# Side-chain swaps in a nanobody against RelE

The target was the addiction module toxin RelE from Bacteroidales.

Target sequence: MSKFALVNIDAVQGIQMFEKLVVDGVAPFDTFEDELEGKDRRSLEKIYFYMNEVANIRTLPNTKFKDITPRKENVKEYEFKEGNLRVYAIKKFGGKIIILGGYKNRQKQDLRKFRSLKEQYLNQEIEKTNKDEKSRTPKK

Starting nanobody, numbered sequentially rather than by an antibody scheme: EVQLVESGGGLVQAGESLRLSCAASGSIASANQVGWYRQPPGKQREGVAAIFILNEKEYAESVKGRFAISKANAKNTVYLQMNSLRPEDTAVYYCKVRRDRTHYWGQGTQVTVSS

In silico complex, binder last:
């Protein structure tokens, strides 16, 4: 069973908080970033700019930032787009969580992985709440 | 080093109103976010309402139209007006202030809504 955590994205500062998902000590977004070269790395730089725009509550066209939430889904899903790159996020009150980076030509596969990680993370948050209630730790 | 103290919680019947207050020991005017979270019985803490530094407001869908957040910067106080209360609004309500990446939380105040 994977352990999940959230860490801040240092390159993104604004009114809303941007965090990235960490899975067993490694963020999938970091792995994705580390593998990029050339044009794709320059595309990711533009995606960081788009994240900063969203963090500061500025609008972007759907060609750059899009709500991709399925019907009846309670937790909003978003996609940042530039060139071959797609970066997937979910809504958190007061901000967003970056879960996964991927590619235009692997969208079906990447979306499936994104949604799997989203559900695992959300389920662990529910399980953590059940443990806290059992231990009765009311103050942090 | 901001300390937060909530007040105004209590027991009320469905349909009634409550007003929560949160007194801060320091300035809230420059905070990136001030707001309210709640923890219902057996559930994880969830966001309820927030005011961001540019005075933008965010509400949870379950409370839109019923709850209203406000602040008085001169008093370093954040308020939550809760109208048309429902049993599912029963929770411990926490005040939060965020400065950059630092989160300050209050001790919480119990709100119980009976049918």
């Amino acid at each position: 069973m994977s352990k999940f955590a959230l860490v801040n994205i240092d390159a993104v500062q604004g009114i809303q908080m941007f965090e990235k998902l960490v899975v067993d000590g490694v963020a999938p977004f970091d792995t994705f970033e580390d593998e990029l070269e050339g044009k794709d790395r320059r595309s990711l730089e533009k995606i960081y700019f788009y994240m900063n725009e969203v963090a500061n509550i500025r609008t972007l066209p759907n060609t750059k930032f899009k709500d991709i939430t399925p019907r009846k889904e309670n937790v909003k899903e978003y996609e940042f787009k530039e060139g071959n790159l797609r970066v997937y996020a979910i809504k958190k009150f007061g901000g967003k969580i970056i879960i996964l980076g991927g590619y235009k030509n692997r969208q079906k596969q990447d979306l499936r992985k994104f949604r799997s990680l989203k559900e695992q993370y959300l389920n662990q948050e529910i399980e953590k709440t059940n443990k806290d209630e059992k231990s009765r730790t009311p103050k942090k | 080093e901001v300390q937060l103290v909530e007040s105004g919680g209590g027991l009320v019947q469905a349909g009634e109103s409550l007003r929560l207050s949160c007194a801060a020991s320091g300035s809230i005017a420059s905070a990136n976010q001030v707001g309210w979270y709640r923890q219902p019985p057996g559930k994880q803490r969830e966001g309820v309402a927030a005011i961001f530094i540019l005075n933008e407001k965010e509400y949870a869908e379950s409370v839109k139209g019923r709850f209203a957040i406000s602040k008085a910067n001169a008093k370093n106080t954040v308020y939550l007006q809760m109208n048309s209360l429902r049993p599912e609004d029963t929770a411990v309500y926490y005040c939060k202030v965020r400065r950059d990446r630092t989160h300050y939380w209050g001790q919480g105040t119990q709100v119980t809504v009976s049918s």

All structures and outcomes here were computed, so "tighter" and "looser" describe predictions, not measured affinities.

## Step 1: Positions 32 and 54

With glutamine in place of Asn32 in CDR1 and threonine in place of Leu54 in CDR2, the binder was predicted to hold far more tightly than the starting nanobody. Asn32 had only grazed Gly14 and Ile15 in a target loop, whereas glutamine, one methylene longer, packed against Ile15. Thr54 gave up the leucine's packing on Ile15 and merely brushed that residue and target Ile57, which binder Glu56 also stopped packing against.

The more telling change may have been next door. Binder Gln33 gained hydrogen bonds to the backbone of target Ile15 and Gly94, and binder Arg98 gained one to the backbone of Gly14. Such bonds demand close geometry, so I suspect the nanobody had seated better, though neither swap could be credited alone. This became the working design.

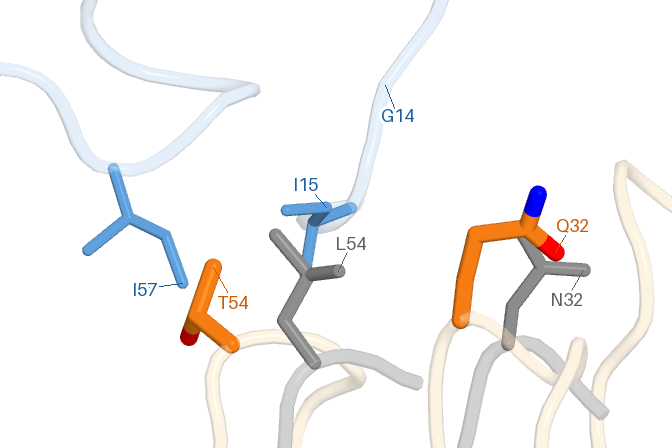
Glutamine in place of Asn32 and threonine in place of Leu54 near target Gly14, Ile15 and Ile57, with old side chains gray, new ones orange and target residues blue. The close-ups each come from a single predicted structure, whose polar contacts are dashed; the text follows the consensus of the predictions, so the two can differ.

## Step 2: Positions 50, 54 and 100

Asparagine in place of Ala50, valine in place of Thr54 and tyrosine in place of Asp100 left a stronger binder in the model. Asn50, in CDR2, packed on target Phe93 as the alanine had, with an amide that could plausibly cover more of the ring. Valine, shaped like threonine but wholly nonpolar, turned a glancing contact into packing on target Ile57. In CDR3, Asp100 had scarcely reached target Met17, and the tyrosine found no steady partner. All three swaps were carried forward, their separate shares unknown.

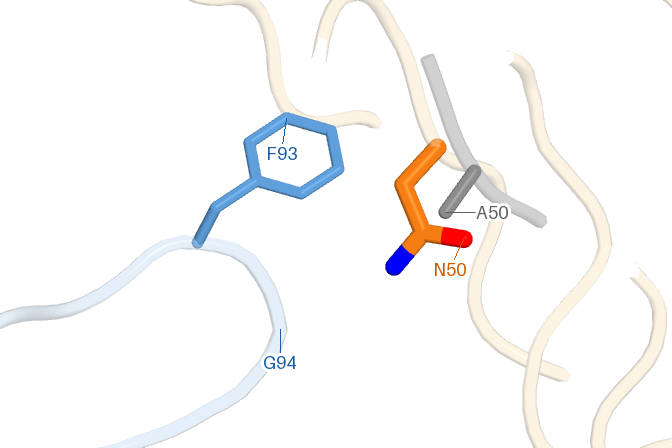
Asparagine in place of Ala50, beside target Phe93 and Gly94.

## Step 3: Positions 54 and 98

Isoleucine in place of Val54 and tyrosine in place of Arg98 sent predicted binding sharply downward. The variant could not be placed reliably on the target, so only the old contacts offered clues. Val54 had rested on target Ile57, while Arg98 had hydrogen-bonded to the backbone of Gly14 and Ile15 and lain against Met17. A rigid phenol cannot reproduce arginine's flexible reach and multiple donors, making that swap my first suspect, although the extra carbon at 54 was not cleared. Both were dropped.

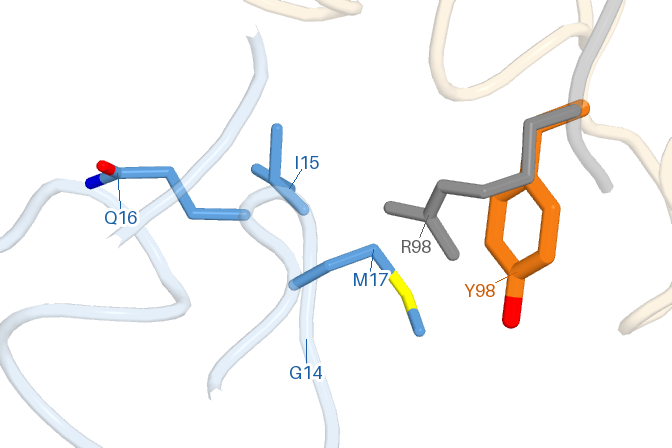
Tyrosine in place of Arg98 near target Gly14, Ile15, Gln16 and Met17, with the variant laid onto the earlier design's pose.

## Step 4: Positions 52 and 101

When the binder took on isoleucine in place of Phe52 and alanine in place of Arg101, its modelled engagement was severely impaired. No trustworthy complex emerged. The Phe52 ring in CDR2 had spanned target Ile15, Gln16, Ile57 and Gly94, a breadth that a branched aliphatic chain would struggle to cover. Arg101 in CDR3 had hydrogen-bonded to the backbone of target Asp10 and Val12, which a methyl side chain cannot do. Either loss might have sufficed, and the working design stood.

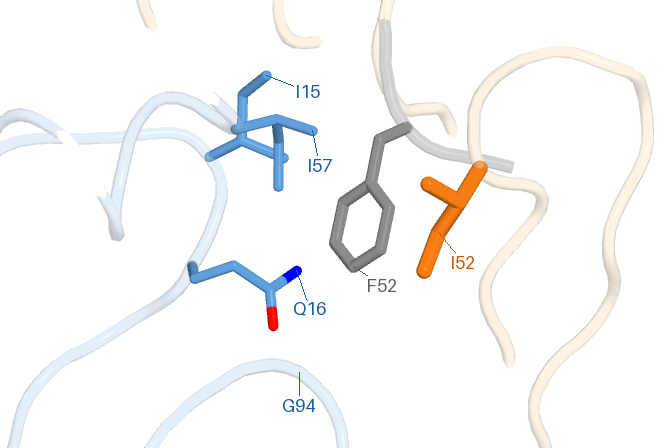
Isoleucine in place of Phe52, with target Ile15, Gln16, Ile57 and Gly94.

## Step 5: Positions 50 and 54

The variant with alanine in place of Asn50 and glycine in place of Val54 probably bound much less strongly, according to the prediction. Alanine still packed on target Phe93, but glycine had no side chain to offer target Ile57. The pose shifted: binder Glu56 moved onto Ile57, Gln32 came off target Ile15, and Gln33 lost its bonds to the Ile15 and Gly94 backbone. Trimming CDR2 thus seemed to unseat CDR1 as well. Neither swap was kept.

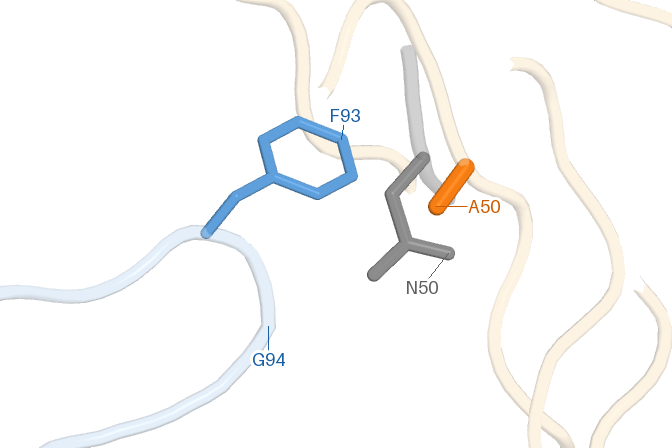
Alanine in place of Asn50, beside target Phe93 and Gly94.

## Step 6: Positions 52 and 59

Glutamine in place of Phe52 with tryptophan in place of Tyr59 gave a binder predicted to be looser than the working design. Glutamine still reached target Ile15 and Ile57 but lost the ring's contacts with Gln16 and Gly94. At 59, also in CDR2, the larger tryptophan only skimmed target Phe93, as tyrosine had. Reduced coverage at 52 looked the likelier cause, and the pair was discarded.

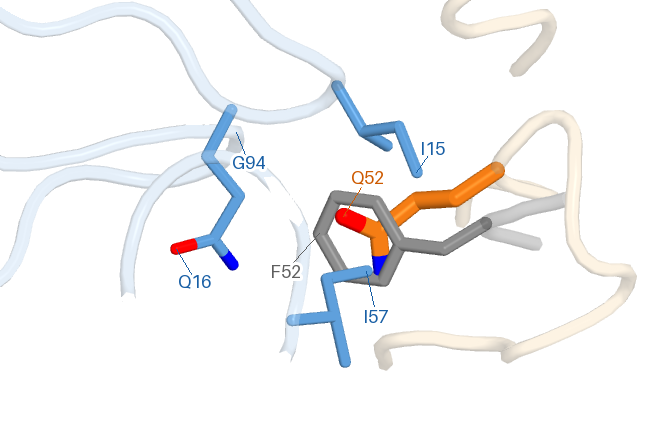
Glutamine in place of Phe52, with target Ile15, Gln16, Ile57 and Gly94.

## Step 7: Positions 52 and 53

Leucine in place of Phe52 and valine in place of Ile53 left a much weaker binder by prediction. The pose moved, and leucine retained only target Ile15 from among the ring's partners. Valine packed on Ile15 as isoleucine had. Both swaps look conservative, but both remove volume, and I inferred that hydrophobicity at 52 was no substitute for a broad, flat face. The working design was unchanged.

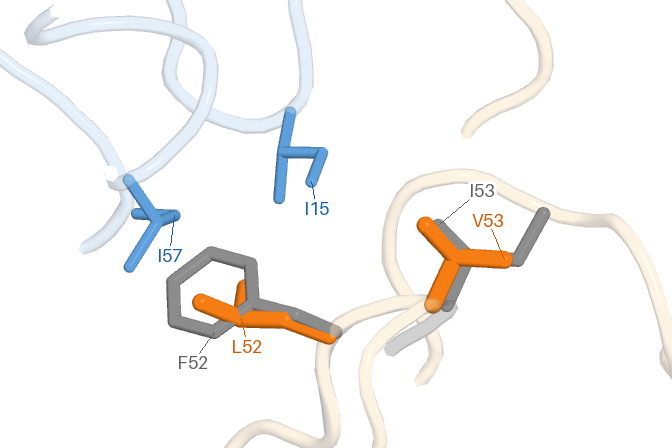
Leucine in place of Phe52 and valine in place of Ile53 near target Ile15 and Ile57, with the old binder laid onto the new pose.

## Step 8: Positions 56 and 59

With isoleucine in place of Glu56 and phenylalanine in place of Tyr59, the predicted direction of binding was downward. These CDR2 positions stayed on the fringe, 56 just brushing target Ile57 and 59 just brushing Phe93, so the added hydrophobicity bought no packing. Meanwhile binder Val54 lost its hold on Ile57. That indirect loss may explain the decline, and both swaps were set aside.

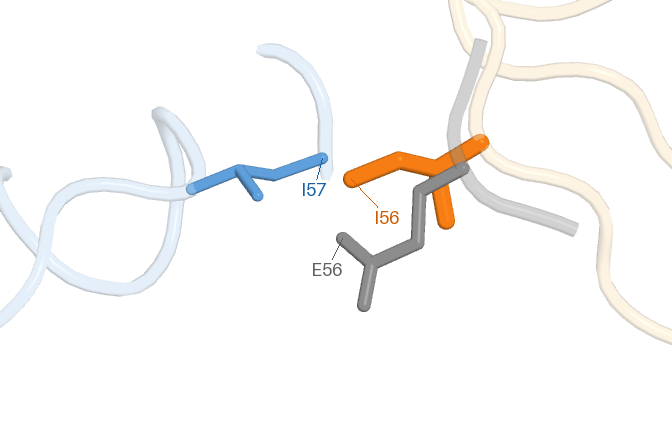
Isoleucine in place of Glu56, next to target Ile57.

## Step 9: Positions 58 and 101

Once the binder carried phenylalanine in place of Glu58 and asparagine in place of Arg101, its engagement was expected to be badly impaired. The model found no dependable docking arrangement. Glu58 in CDR2 had formed a salt bridge with Lys91 on a target strand, packed on Phe93 and hydrogen-bonded to the Gly94 backbone. Phenylalanine could supply only the packing. Asparagine, for its part, was probably too short to replace arginine's bonds to the target's Asp10 and Val12 backbone. Neither went forward.

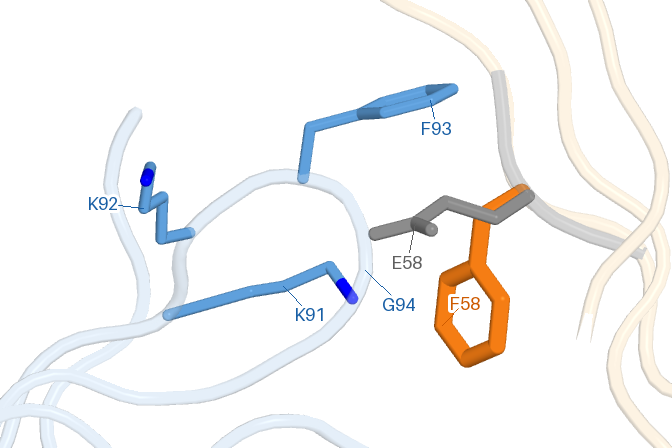
Phenylalanine in place of Glu58 near target Lys91, Lys92, Phe93 and Gly94, with the variant laid onto the earlier design's pose.

## Step 10: Positions 32, 52 and 54

A variant with asparagine in place of both Gln32 and Phe52, and glycine in place of Val54, was predicted to bind far less strongly. Asn32 only grazed target Gly14 and Ile15, Asn52 kept Ile15 alone, and Gly54 made no lasting contact. Binder Gln33 gained packing on target Gly94, but framework Lys43 came away from Thr129 on a target helix. Shortening these neighbors together presumably left Ile15 and Ile57 poorly covered, and the variant was dropped.

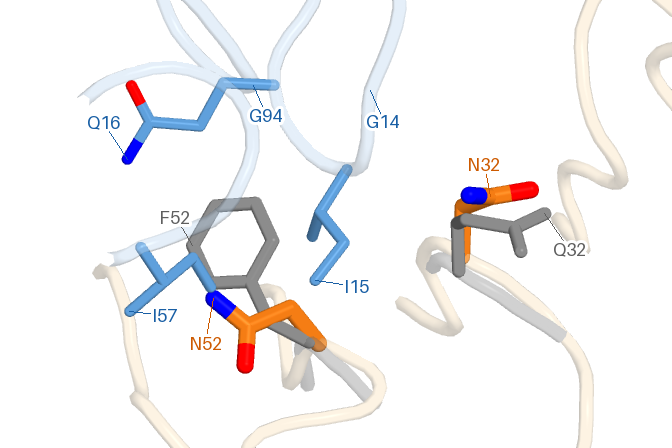
Asparagine in place of Phe52 and of Gln32, with target Gly14, Ile15, Gln16, Ile57 and Gly94.

## Step 11: Positions 50 and 98

Aspartate in place of Asn50 and proline in place of Arg98 made the modelled binder far looser than the working design. No credible pose remained to inspect. Aspartate would put a negative charge where a neutral amide had met target Phe93. Proline would remove arginine's bonds to the target's Gly14 and Ile15 backbone and could distort CDR3. The two liabilities could not be separated, and neither swap was retained.

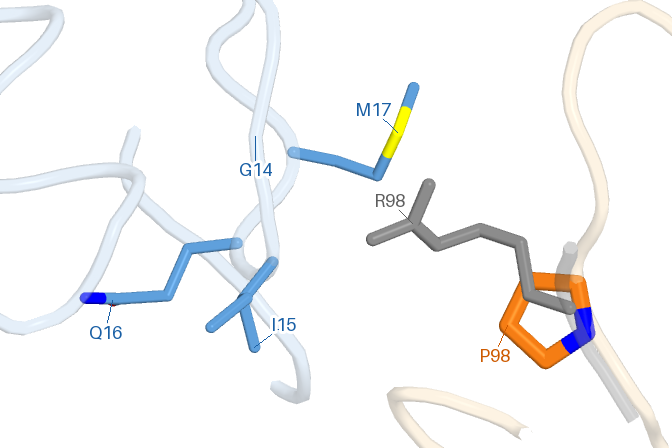
Proline in place of Arg98 near target Gly14, Ile15, Gln16 and Met17, with the variant laid onto the earlier design's pose.

## Step 12: Positions 53, 58 and 98

Phenylalanine in place of Ile53, arginine in place of Glu58 and methionine in place of Arg98 left what was computed to be a far weaker binder. Its position on the target was unresolved. Arginine at 58 would face the like charge of target Lys91. Methionine at 98 might still lie on Met17 but could not donate hydrogen bonds to the target backbone, and a ring at 53 might crowd Ile15. The working design was kept.

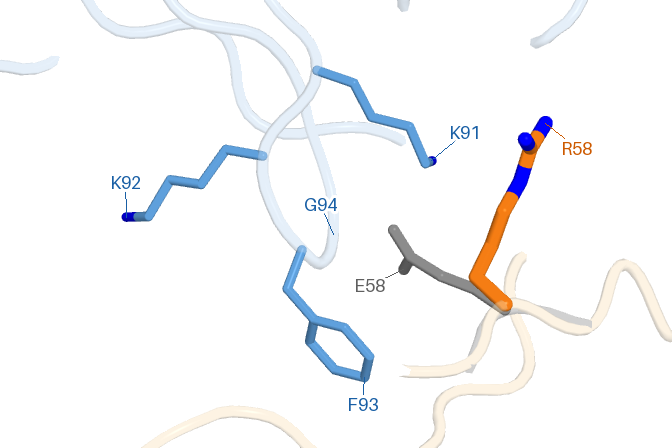
Arginine in place of Glu58 near target Lys91, Lys92, Phe93 and Gly94, with the variant laid onto the earlier design's pose.

## Step 13: Positions 58 and 59

Lysine in place of Glu58 and phenylalanine in place of Tyr59 drove predicted binding steeply down. Again the complex could not be modelled with confidence. Tyr59 had hardly touched target Phe93, and the same phenylalanine swap had been compatible with a defined pose in step 8. That pointed toward the charge reversal, which would trade attraction to target Lys91 for repulsion. Both swaps were abandoned.

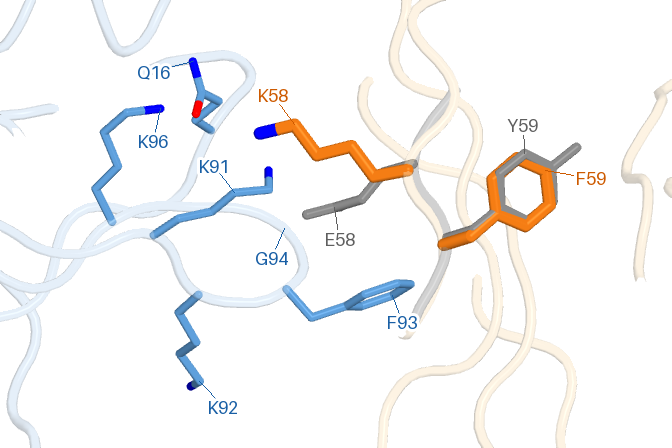
Lysine in place of Glu58 and phenylalanine in place of Tyr59 near target Lys91, Phe93 and Gly94, with the variant laid onto the earlier design's pose.

## Step 14: Positions 32 and 50

When the binder reverted to asparagine in place of Gln32 and alanine in place of Asn50, its predicted engagement was greatly reduced. Asn32 slipped to a light touch on target Gly14 and Ile15, Ala50 still packed on Phe93, and binder Val54 even gained packing on Ile15. These modest changes did not explain so large a fall. The working design kept Gln32 and Asn50.

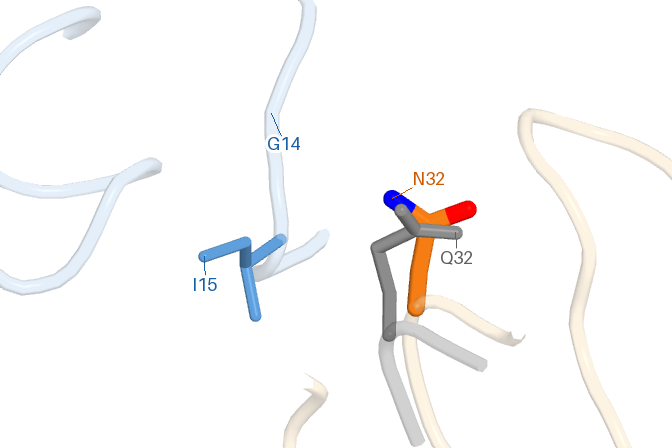
Asparagine in place of Gln32, beside target Gly14 and Ile15.

## Step 15: Positions 53 and 54

The variant with glutamine in place of Ile53 and threonine in place of Val54 probably bound more strongly, as modelled. Glutamine still packed on target Ile15, threonine still packed on Ile57, and binder Gln33 added packing on Gly94. Both new side chains combine carbon surface with a polar group, which might suit positions partly open to solvent, though the contacts did not show which swap mattered. This became the working design.

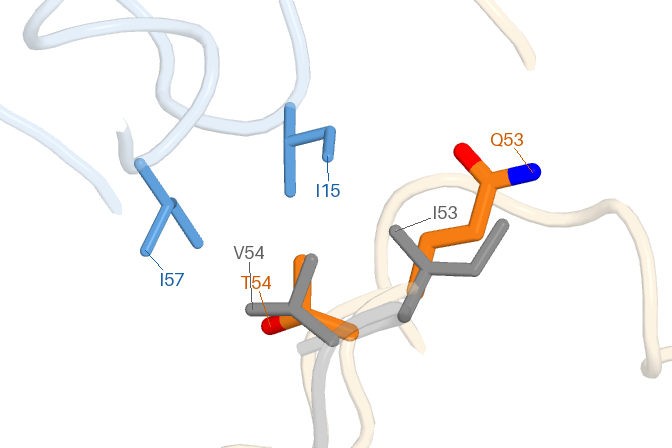
Threonine in place of Val54 and glutamine in place of Ile53, with target Ile15 and Ile57.

## Step 16: Positions 32 and 57

With asparagine in place of Gln32 and leucine in place of the binder's Lys57, predicted binding was about on par with the working design. This time Asn32 did pack on target Ile15, and binder His103 gained packing on Met17. Neither lysine nor leucine at CDR2 position 57 contacted the target steadily. Glutamine's extra length therefore seemed dispensable in this background, hinting that Ala50 had contributed to the fall in step 14. The swaps were not adopted.

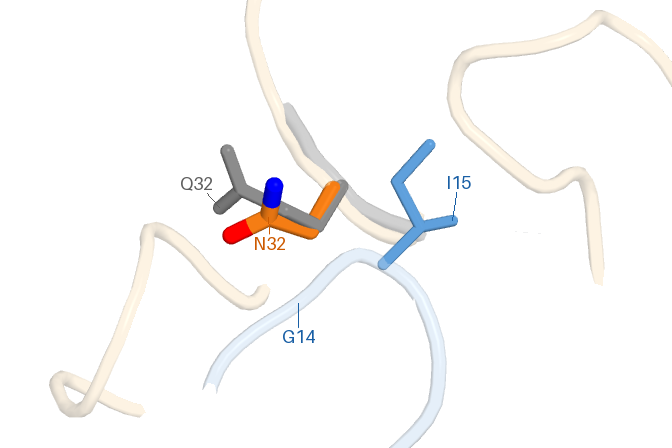
Asparagine in place of Gln32, shown with target Gly14 and Ile15.

## The resulting design

The best design overall came from step 15, with a confidently modelled interface and far better predicted binding than the start. It differed from the starting nanobody by Gln32, Asn50, Gln53, Thr54 and Tyr100.

Final sequence: EVQLVESGGGLVQAGESLRLSCAASGSIASAQQVGWYRQPPGKQREGVANIFQTNEKEYAESVKGRFAISKANAKNTVYLQMNSLRPEDTAVYYCKVRRYRTHYWGQGTQVTVSS

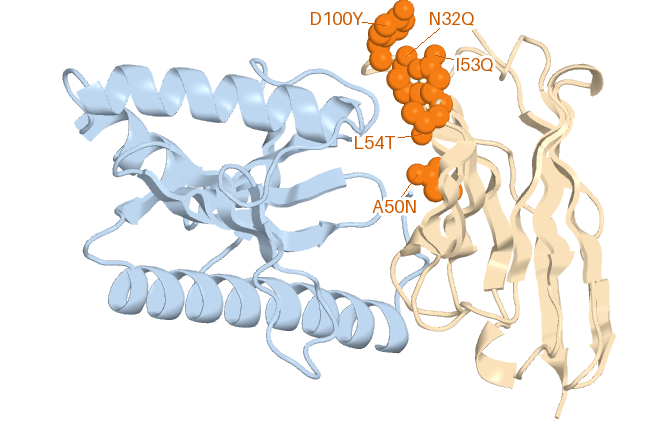
The whole final complex, with the target pale blue, the binder pale orange and side chains that differ from the start as orange spheres.

## What this target wants from a binder

The predictions favored packing around target Ile15, Ile57 and Phe93, together with hydrogen bonds to exposed loop backbone. Because swaps always came in groups, each preference is an inference.

On the binder, they favored a broad aromatic ring at 52, spanning target Ile15, Gln16, Ile57 and Gly94, and glutamate at 58, pairing with Lys91. They also favored long, donor-rich arginines in CDR3: Arg98 for the Gly14 and Ile15 backbone, and Arg101 for Asp10, with which it formed both a backbone hydrogen bond and a salt bridge in the final model. Binder Gln33, never swapped, linked the backbone of Ile15 and Gly94.

Around these, moderate and often polar side chains were preferred: an amide at 32 and glutamine at 53 against target Ile15, asparagine at 50 beside framework Tyr37 on Phe93, and threonine or valine at 54 against Ile57. Framework Gly42 and Lys43 added contacts with the target's helical Glu133 and Thr129.

The predictions argued against shrinking Phe52, replacing either arginine, putting a ring or positive charge at 58, or cutting back to alanine at 50 or glycine at 54. Hydrophobic swaps at the binder's peripheral positions 56, 57 and 59 brought no predicted gain.